# Shaping a minibinder against nucleoside 2-deoxyribosyltransferase

A loop tryptophan flanked by two arginines marked the binding site on the target, nucleoside 2-deoxyribosyltransferase from the Patescibacteria group. The binder was a 64-residue protein with three helices. Every structure and change in binding described here was computed rather than measured.

Target sequence: MKYQYCIVSRWRNRKQVEELTQQIRKKNKTVYSFIEGDGANYALKDSEQKYEPEEFMKKYESIPDWKNDPRVSEIFKIDMDALKNSENVILLLPAGKSAHIEAGAAYGLGKKCIVIGEQKETESLYLIFDEFYTTSDDFIQSLN

Starting binder: MTEAAKAFIRQMLRLDRPSTELARVLAALGWTGPEDQATIEEVEREVDEEEEAEDAERSERWRS

Predicted starting complex, target first:
């Protein structure tokens, strides 16, 4: 395993992901999340020109064969590799469908799954989680 | 940042695209400076407000 923890959440929760990351590291644990990934470091080929924003957006929204598109496959691989390389996977709420799919995949891969945050509605599939914490502080206090 | 760019970002947020995808798309489009980030955060707040209103309306319908 490359990481003791992987944090999955939605993009809009990225500040809370960053804070939790810092708290985990203060406990001398290793952690990965999309903040650490290739997003900010995504490189175009050396000689490539960026599309103008509007052209990029049009092409991006109209991927006709998305299942075979290399950009889609690469994102999928990055996310799945993060799960495979981690011992524990934390779903940090609020989160959307993508992060919930990642948590389900982590469960299927045999990872220990942890959820942090308030779940307002009953969801039987939340039984994939081994541990439930209301807040990040509660989780951090549980660490040795 | 144009209105079309804001609408594109709003759609990605509303569709809940993967966070790794969001990070890569924003970097590819060069929207990484402080002014761009402030605008993106404003769009995020607007989406949050929209979703909160939709959730409240949905709860009202469930009580009927």
């Amino acid at each position: 395993m490359k990481y003791q923890y992987c944090i999955v959440s939605r993009w809009r929760n990225r500040k809370q992901v960053e804070e939790l990351t810092q708290q985990i590291r203060k406990k001398n644990k290793t952690v990965y999340s999309f903040i650490e990934g290739d997003g900010a470091n995504y490189a175009l080929k050396d000689s490539e020109q960026k599309y103008e924003p509007e052209e990029f957006m049009k092409k991006y929204e109209s991927i006709p064969d998305w299942k075979n598109d290399p950009r889609v496959s690469e994102i999928f691989k990055i996310d799945m590799d993060a799960l495979k390389n981690s011992e524990n996977v934390i779903l940090l709420l609020p989160a959307g469908k993508s992060a919930h799919i990642e948590a389900g995949a982590a469960y299927g891969l045999g990872k220990k799954c942890i959820v942090i945050g308030e779940q307002k509605e009953t969801e039987s599939l939340y039984l994939i989680f081994d541990e439930f914490y209301t807040t990040s502080d509660d989780f951090i206090q549980s660490l040795n | 940042m144009t209105e079309a760019a804001k609408a594109f970002i709003r759609q990605m947020l509303r569709l809940d695209r993967p966070s790794t995808e969001l990070a890569r798309v924003l970097a590819a489009l060069g929207w990484t400076g402080p002014e761009d980030q402030a605008t993106i955060e404003e769009v995020e707040r607007e989406v949050d407000e929209e979703e909160e209103a939709e959730d409240a309306e949905r709860s009202e319908r469930w009580r009927s």

The binder's second helix lay between that tryptophan, W11, and a largely hydrophobic target surface formed by F56, Y60 and I75. The preceding binder loop met target residues G96 to S98, while acidic side chains on the third helix faced the target's R10, R12, R14 and K15. Each design was built from and compared with the parent sequence, meaning the best binder so far.

## The second helix and its leading loop

The first design combined S19W, R24Y, W31F and D48E, and its predicted effect on binding was unfavorable. The binder's W19 packed broadly but gave up serine's hydrogen bonds to the target backbone at S9 and W11. Its Y24 traded a salt bridge with target E74 for a hydrogen bond to D46, its E48 kept the existing salt bridges, and its F31 made no lasting contact. No single replacement could be blamed.

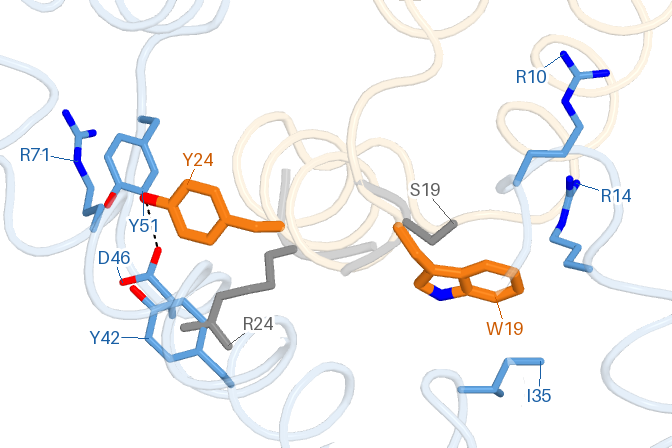
R24Y and S19W, with old side chains in gray, new ones in orange, and target residues including R10, I35, Y42 and D46 in blue. Only one of the repeated predictions is pictured each time, with dashes for its possible hydrogen bonds; the text follows the consensus of the predictions, so the two can differ.

For the D16A variant, the interface was predicted to bind far worse. The binder's aspartate had rested against target G96 and hydrogen-bonded to the backbone of K97 and S98. With alanine, the binder could not be placed reliably, suggesting that the carboxylate anchored this loop.

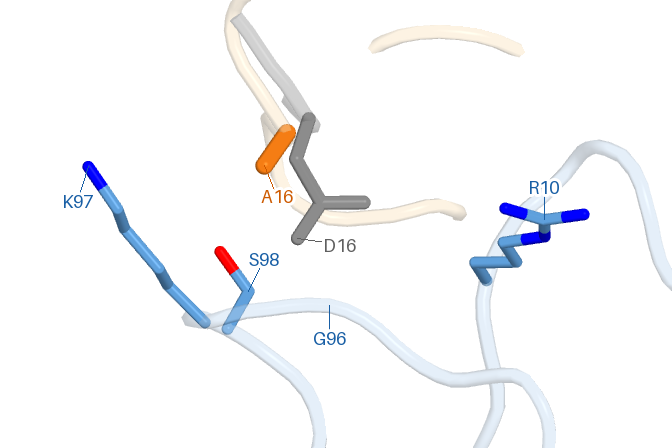
D16A beside target R10, G96, K97 and S98.

The computed outcome for T20R, relative to the parent sequence, was a loss. Threonine had packed against target I75 and I78 and hydrogen-bonded to D79. Arginine formed a salt bridge with D79 but left I75, and the binder's R24 lost touch with target I78. A compact side chain seemed to suit this spot better than a long, complementary charge.

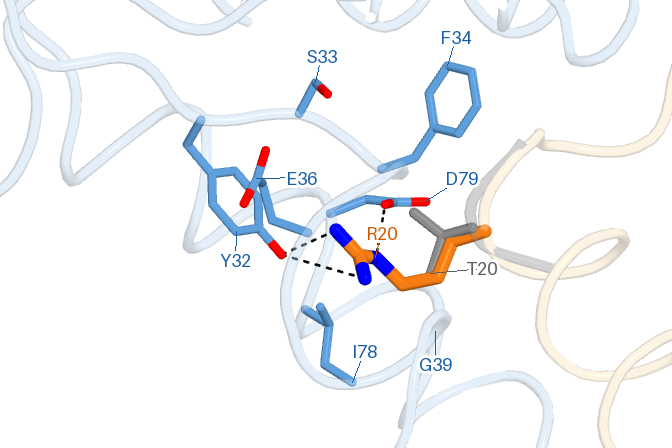
T20R among target Y32, F34, I78 and D79.

D16M yielded a far looser binder in the prediction. Methionine offered more hydrophobic surface but could not reproduce aspartate's hydrogen bonds to the target backbone, and no dependable binding arrangement emerged.

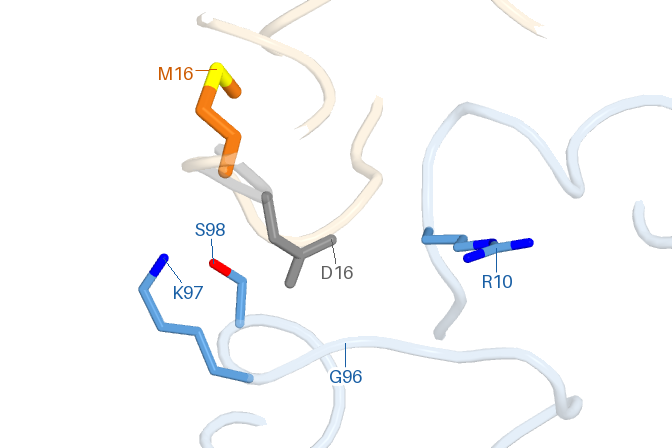
D16M laid onto the parent's pose, near target G96, K97 and S98.

In silico, the E21Q variant's affinity declined sharply. The binder's glutamate had hydrogen-bonded to target Y60 and lain against Y60 and I75. Glutamine was similar in size and still capable of hydrogen bonding, yet the complex became uncertain, leaving no contacts to explain the drop.

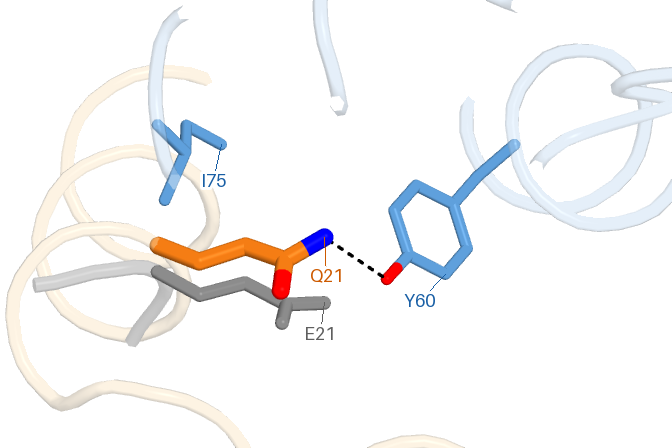
E21Q with target Y60 and I75.

The predicted effect of D16F on binding was strongly unfavorable. Again the binder found no well-defined position. Small, flexible and aromatic hydrophobic residues had all fared badly here, pointing to a need for aspartate's polar bonds with target K97 and S98.

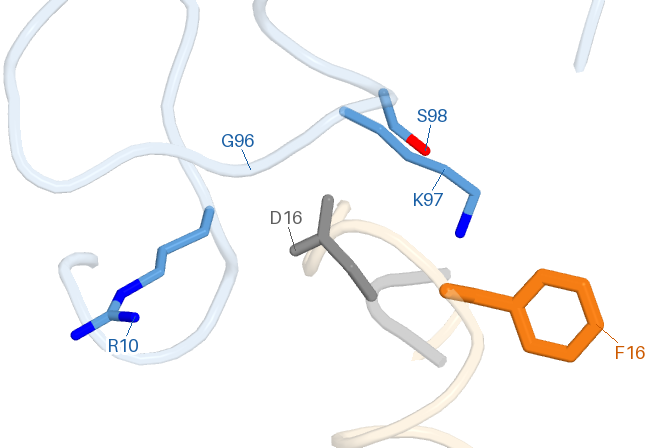
D16F superimposed on the parent's pose, beside target G96, K97 and S98.

With A23E, the modelled interface bound about as well as before. Glutamate kept alanine's contact with target W11, added a hydrogen bond to it and reached F34. Meanwhile, the binder's E44 lost its own bond to W11, and its D16 lost one to the backbone of target S98. These changes may have cancelled out, and the starting sequence remained the parent.

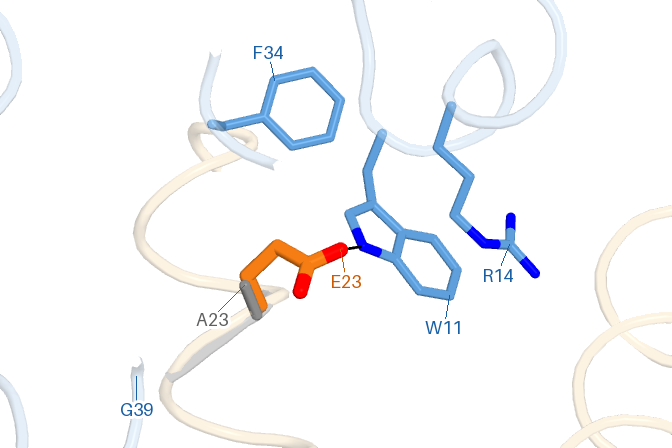
A23E near target W11, R14, F34 and G39.

## The tryptophan and the aromatic patch

The predicted binding outcome for L22M was a gain. Both side chains packed against target W11, and the binder's R24 shifted from target I78 to I75. Flexible, polarizable methionine may have fitted the indole ring better, although the contacts alone did not explain the improvement. L22M was carried forward.

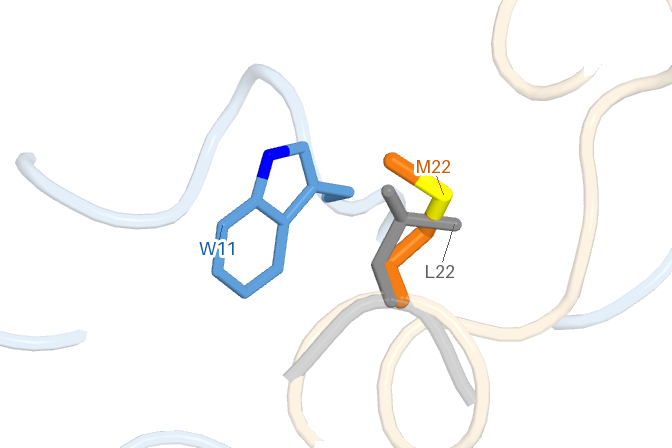
L22M against target W11.

R24F, applied to this new parent, yielded a tighter predicted binder. Arginine had touched target G39 and I75 and formed a salt bridge with E74. Phenylalanine gave up the bridge but kept that packing and extended it to target Y42, A43, F56 and R71. Seating a ring in this aromatic patch apparently outweighed the charge pair, and R24F was kept.

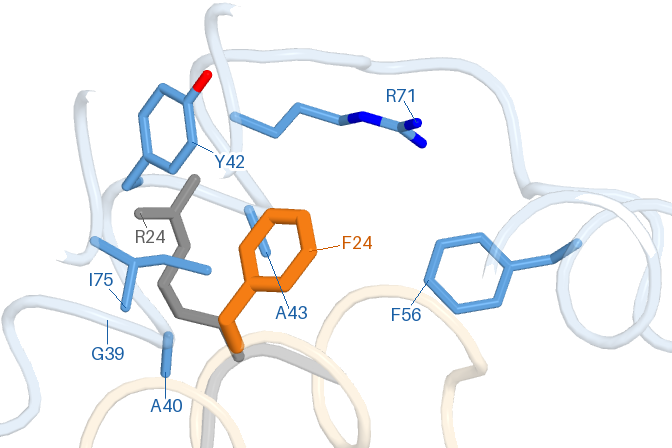
R24F among target Y42, A43, F56, R71 and I75.

The computed affinity of the L29K variant fell below the parent's. Leucine had covered target P53 and F56, whereas lysine only grazed L44, Q49 and Y51. The binder's F8 also shifted from target Y60 and E61 toward the vacated surface, which probably favored a nonpolar partner.

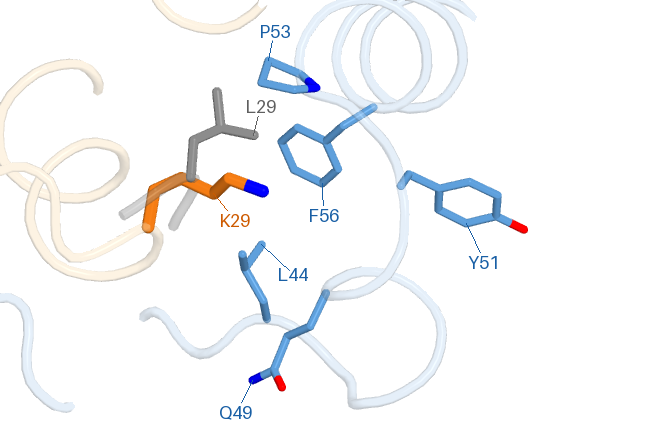
L29K with target L44, Q49, Y51, P53 and F56.

F24Y had essentially no predicted effect on binding. Tyrosine retained most of the ring's packing and added a hydrogen bond to target D46, but no longer touched F56. The ring therefore seemed to matter more than the hydroxyl, and the parent kept phenylalanine.

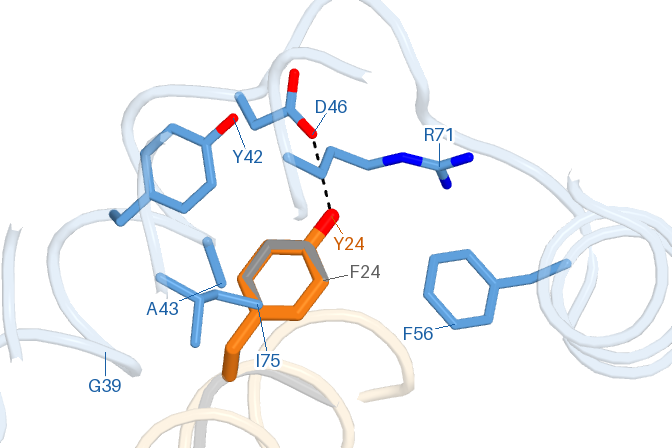
F24Y beside target Y42, D46, F56 and R71.

For the A23Y variant, modelled binding was far worse. Alanine had only brushed target W11, G39 and A40. Tyrosine pressed against W11 and G39, while the binder's neighboring F24 lost target A43, F56 and R71. Unlike the flexible glutamate tried earlier, a bulky ring may have pushed the helix out of place.

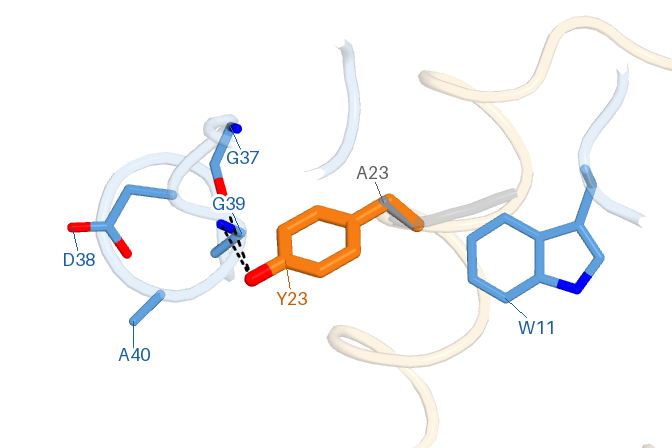
A23Y near target W11, G39 and A40.

The expected outcome for E21Y was a large loss of binding. Tyrosine preserved the packing against target Y60 and I75 but not the hydrogen bond to Y60, and the binder's F24 lost target R71. Poor accommodation of the ring was plausible, though size could not explain the glutamine result, and neither design proved the hydrogen bond essential.

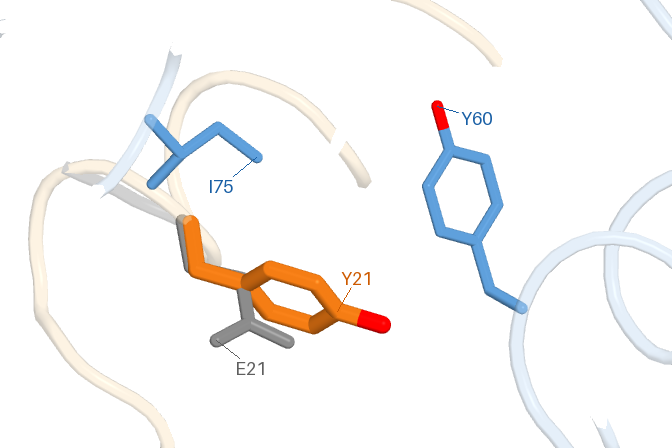
E21Y alongside target Y60 and I75.

## The central helix and its flanks

Together, S19P, E21L, V25L and A38I yielded a binder predicted to be tighter than the parent sequence. Proline, often well suited to the start of a helix, gave up serine's hydrogen bonds and nestled against target R10, W11 and F34. The binder's L21 kept contact with target Y60 and I75 without a hydrogen bond, its L25 reached target F56 as well as Y60, and its I38 made no persistent contact.

Nearby, the binder's R17 gained hydrogen bonds to the target backbone at Y60 and E61. Better hydrophobic fit may have compensated for the lost polar bonds, but no replacement was tested alone. All four were carried forward.

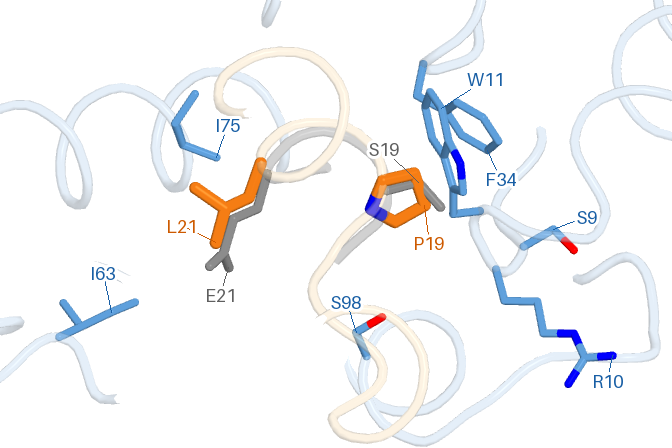
S19P and E21L with target R10, W11, F34 and I75.

In silico, affinity dropped steeply with L13K, D16A, L26Q and Q37K, and no reliable complex emerged. In the parent, L13 had packed against target R12, L26 had met target W11, and Q37 had skimmed target R14. The earlier result for D16A alone made it a likely contributor, though placing lysines near target arginines could also have hurt.

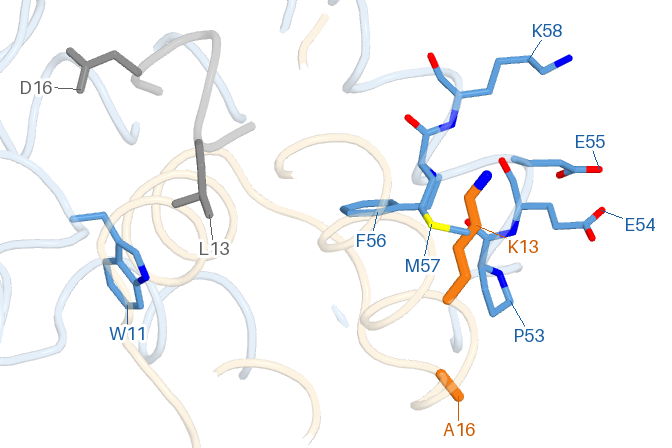
D16A and L13K laid onto the parent's pose, with target W11, P53, F56 and M57.

The combined effect of A4E, A28S, E41I and E51D on predicted binding was strongly unfavorable. The binder's A4 had lightly touched target M57, and its A28 had sat against target Y51 and F56. Its E41 had paired with target K15, and its E51 with target R10 and R12. Added polarity and disrupted salt bridges were possible causes, but the variant's placement was too uncertain to tell.

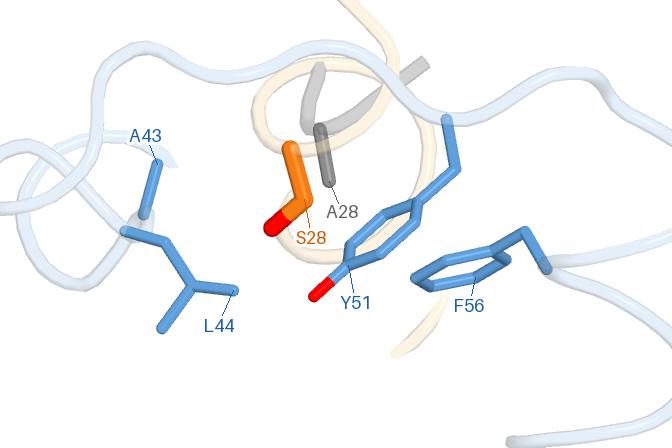
A28S among target A43, L44, Y51 and F56.

With R17V, P18D, A23L and F24R, the interface was expected to bind far worse. The binder's V17 lost arginine's bonds to the target backbone, and its D18 brought negative charge close to target D79 and E102. Its L23 moved contact from target G39 to W11 and A40, while its R24 retained little of the ring's packing. Several of these changes probably contributed.

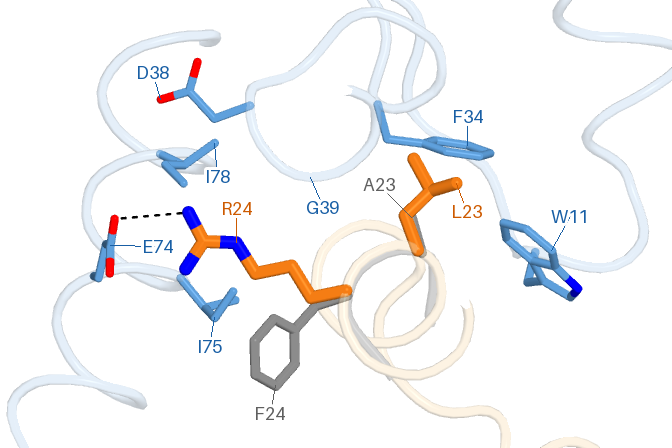
F24R and A23L near target W11, G39, E74 and I75.

The computed binding outcome for P19L was a large loss. Leucine kept proline's contacts and added target S9 and I35, but the binder's D16 left the backbone of target K97 and S98 and paired with R12 instead. Extra bulk, also present in the earlier design containing S19W, may have displaced the adjoining loop.

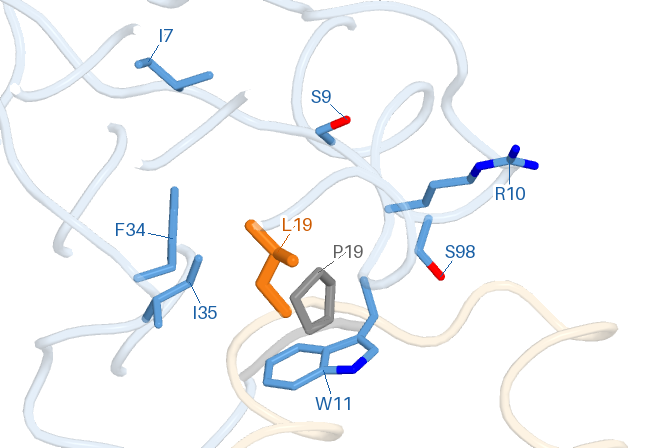
P19L beside target S9, R10, W11, F34 and I35.

## The whole interface

The best design carried S19P, E21L, L22M, R24F, V25L and A38I. It was predicted to bind far better than the starting sequence, and its interface was modelled with confidence.

Final binder: MTEAAKAFIRQMLRLDRPPTLMAFLLAALGWTGPEDQITIEEVEREVDEEEEAEDAERSERWRS

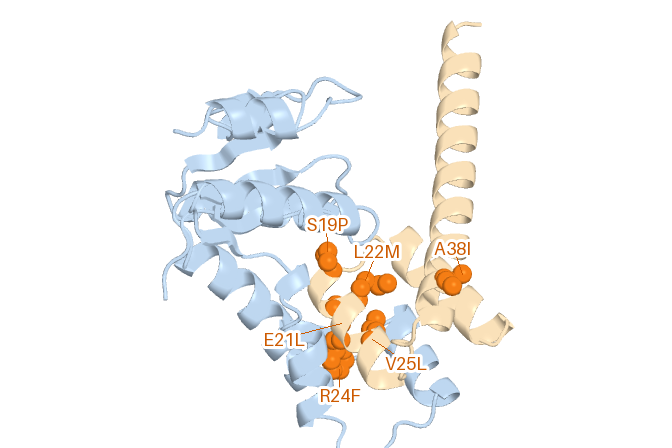
The final complex, with the target in pale blue, the binder in pale orange, and side chains that differ from the start as orange spheres.

The predictions favored a polar loop anchor beside a closely fitted, largely hydrophobic helix. On the binder, that meant aspartate at 16 for the target's K97 and S98 backbone, compact threonine at 20, and methionine at 22 against target W11. An aromatic ring at 24 and leucine at 29 suited the surface around target F56. Proline at 19 and leucines at 21 and 25 were supported as part of a group. The binder's acidic residues at 41, 44, 48 and 51 complemented the target's basic patch, although their separate contributions remained untested.

The predictions argued against hydrophobic replacements at binder position 16, bulk at 19, tyrosine at 23, glutamine or tyrosine at 21, and long cationic side chains at 20 or 29. Extra local contacts were not favored when they came at the expense of the loop anchor or the packing of the ring at 24.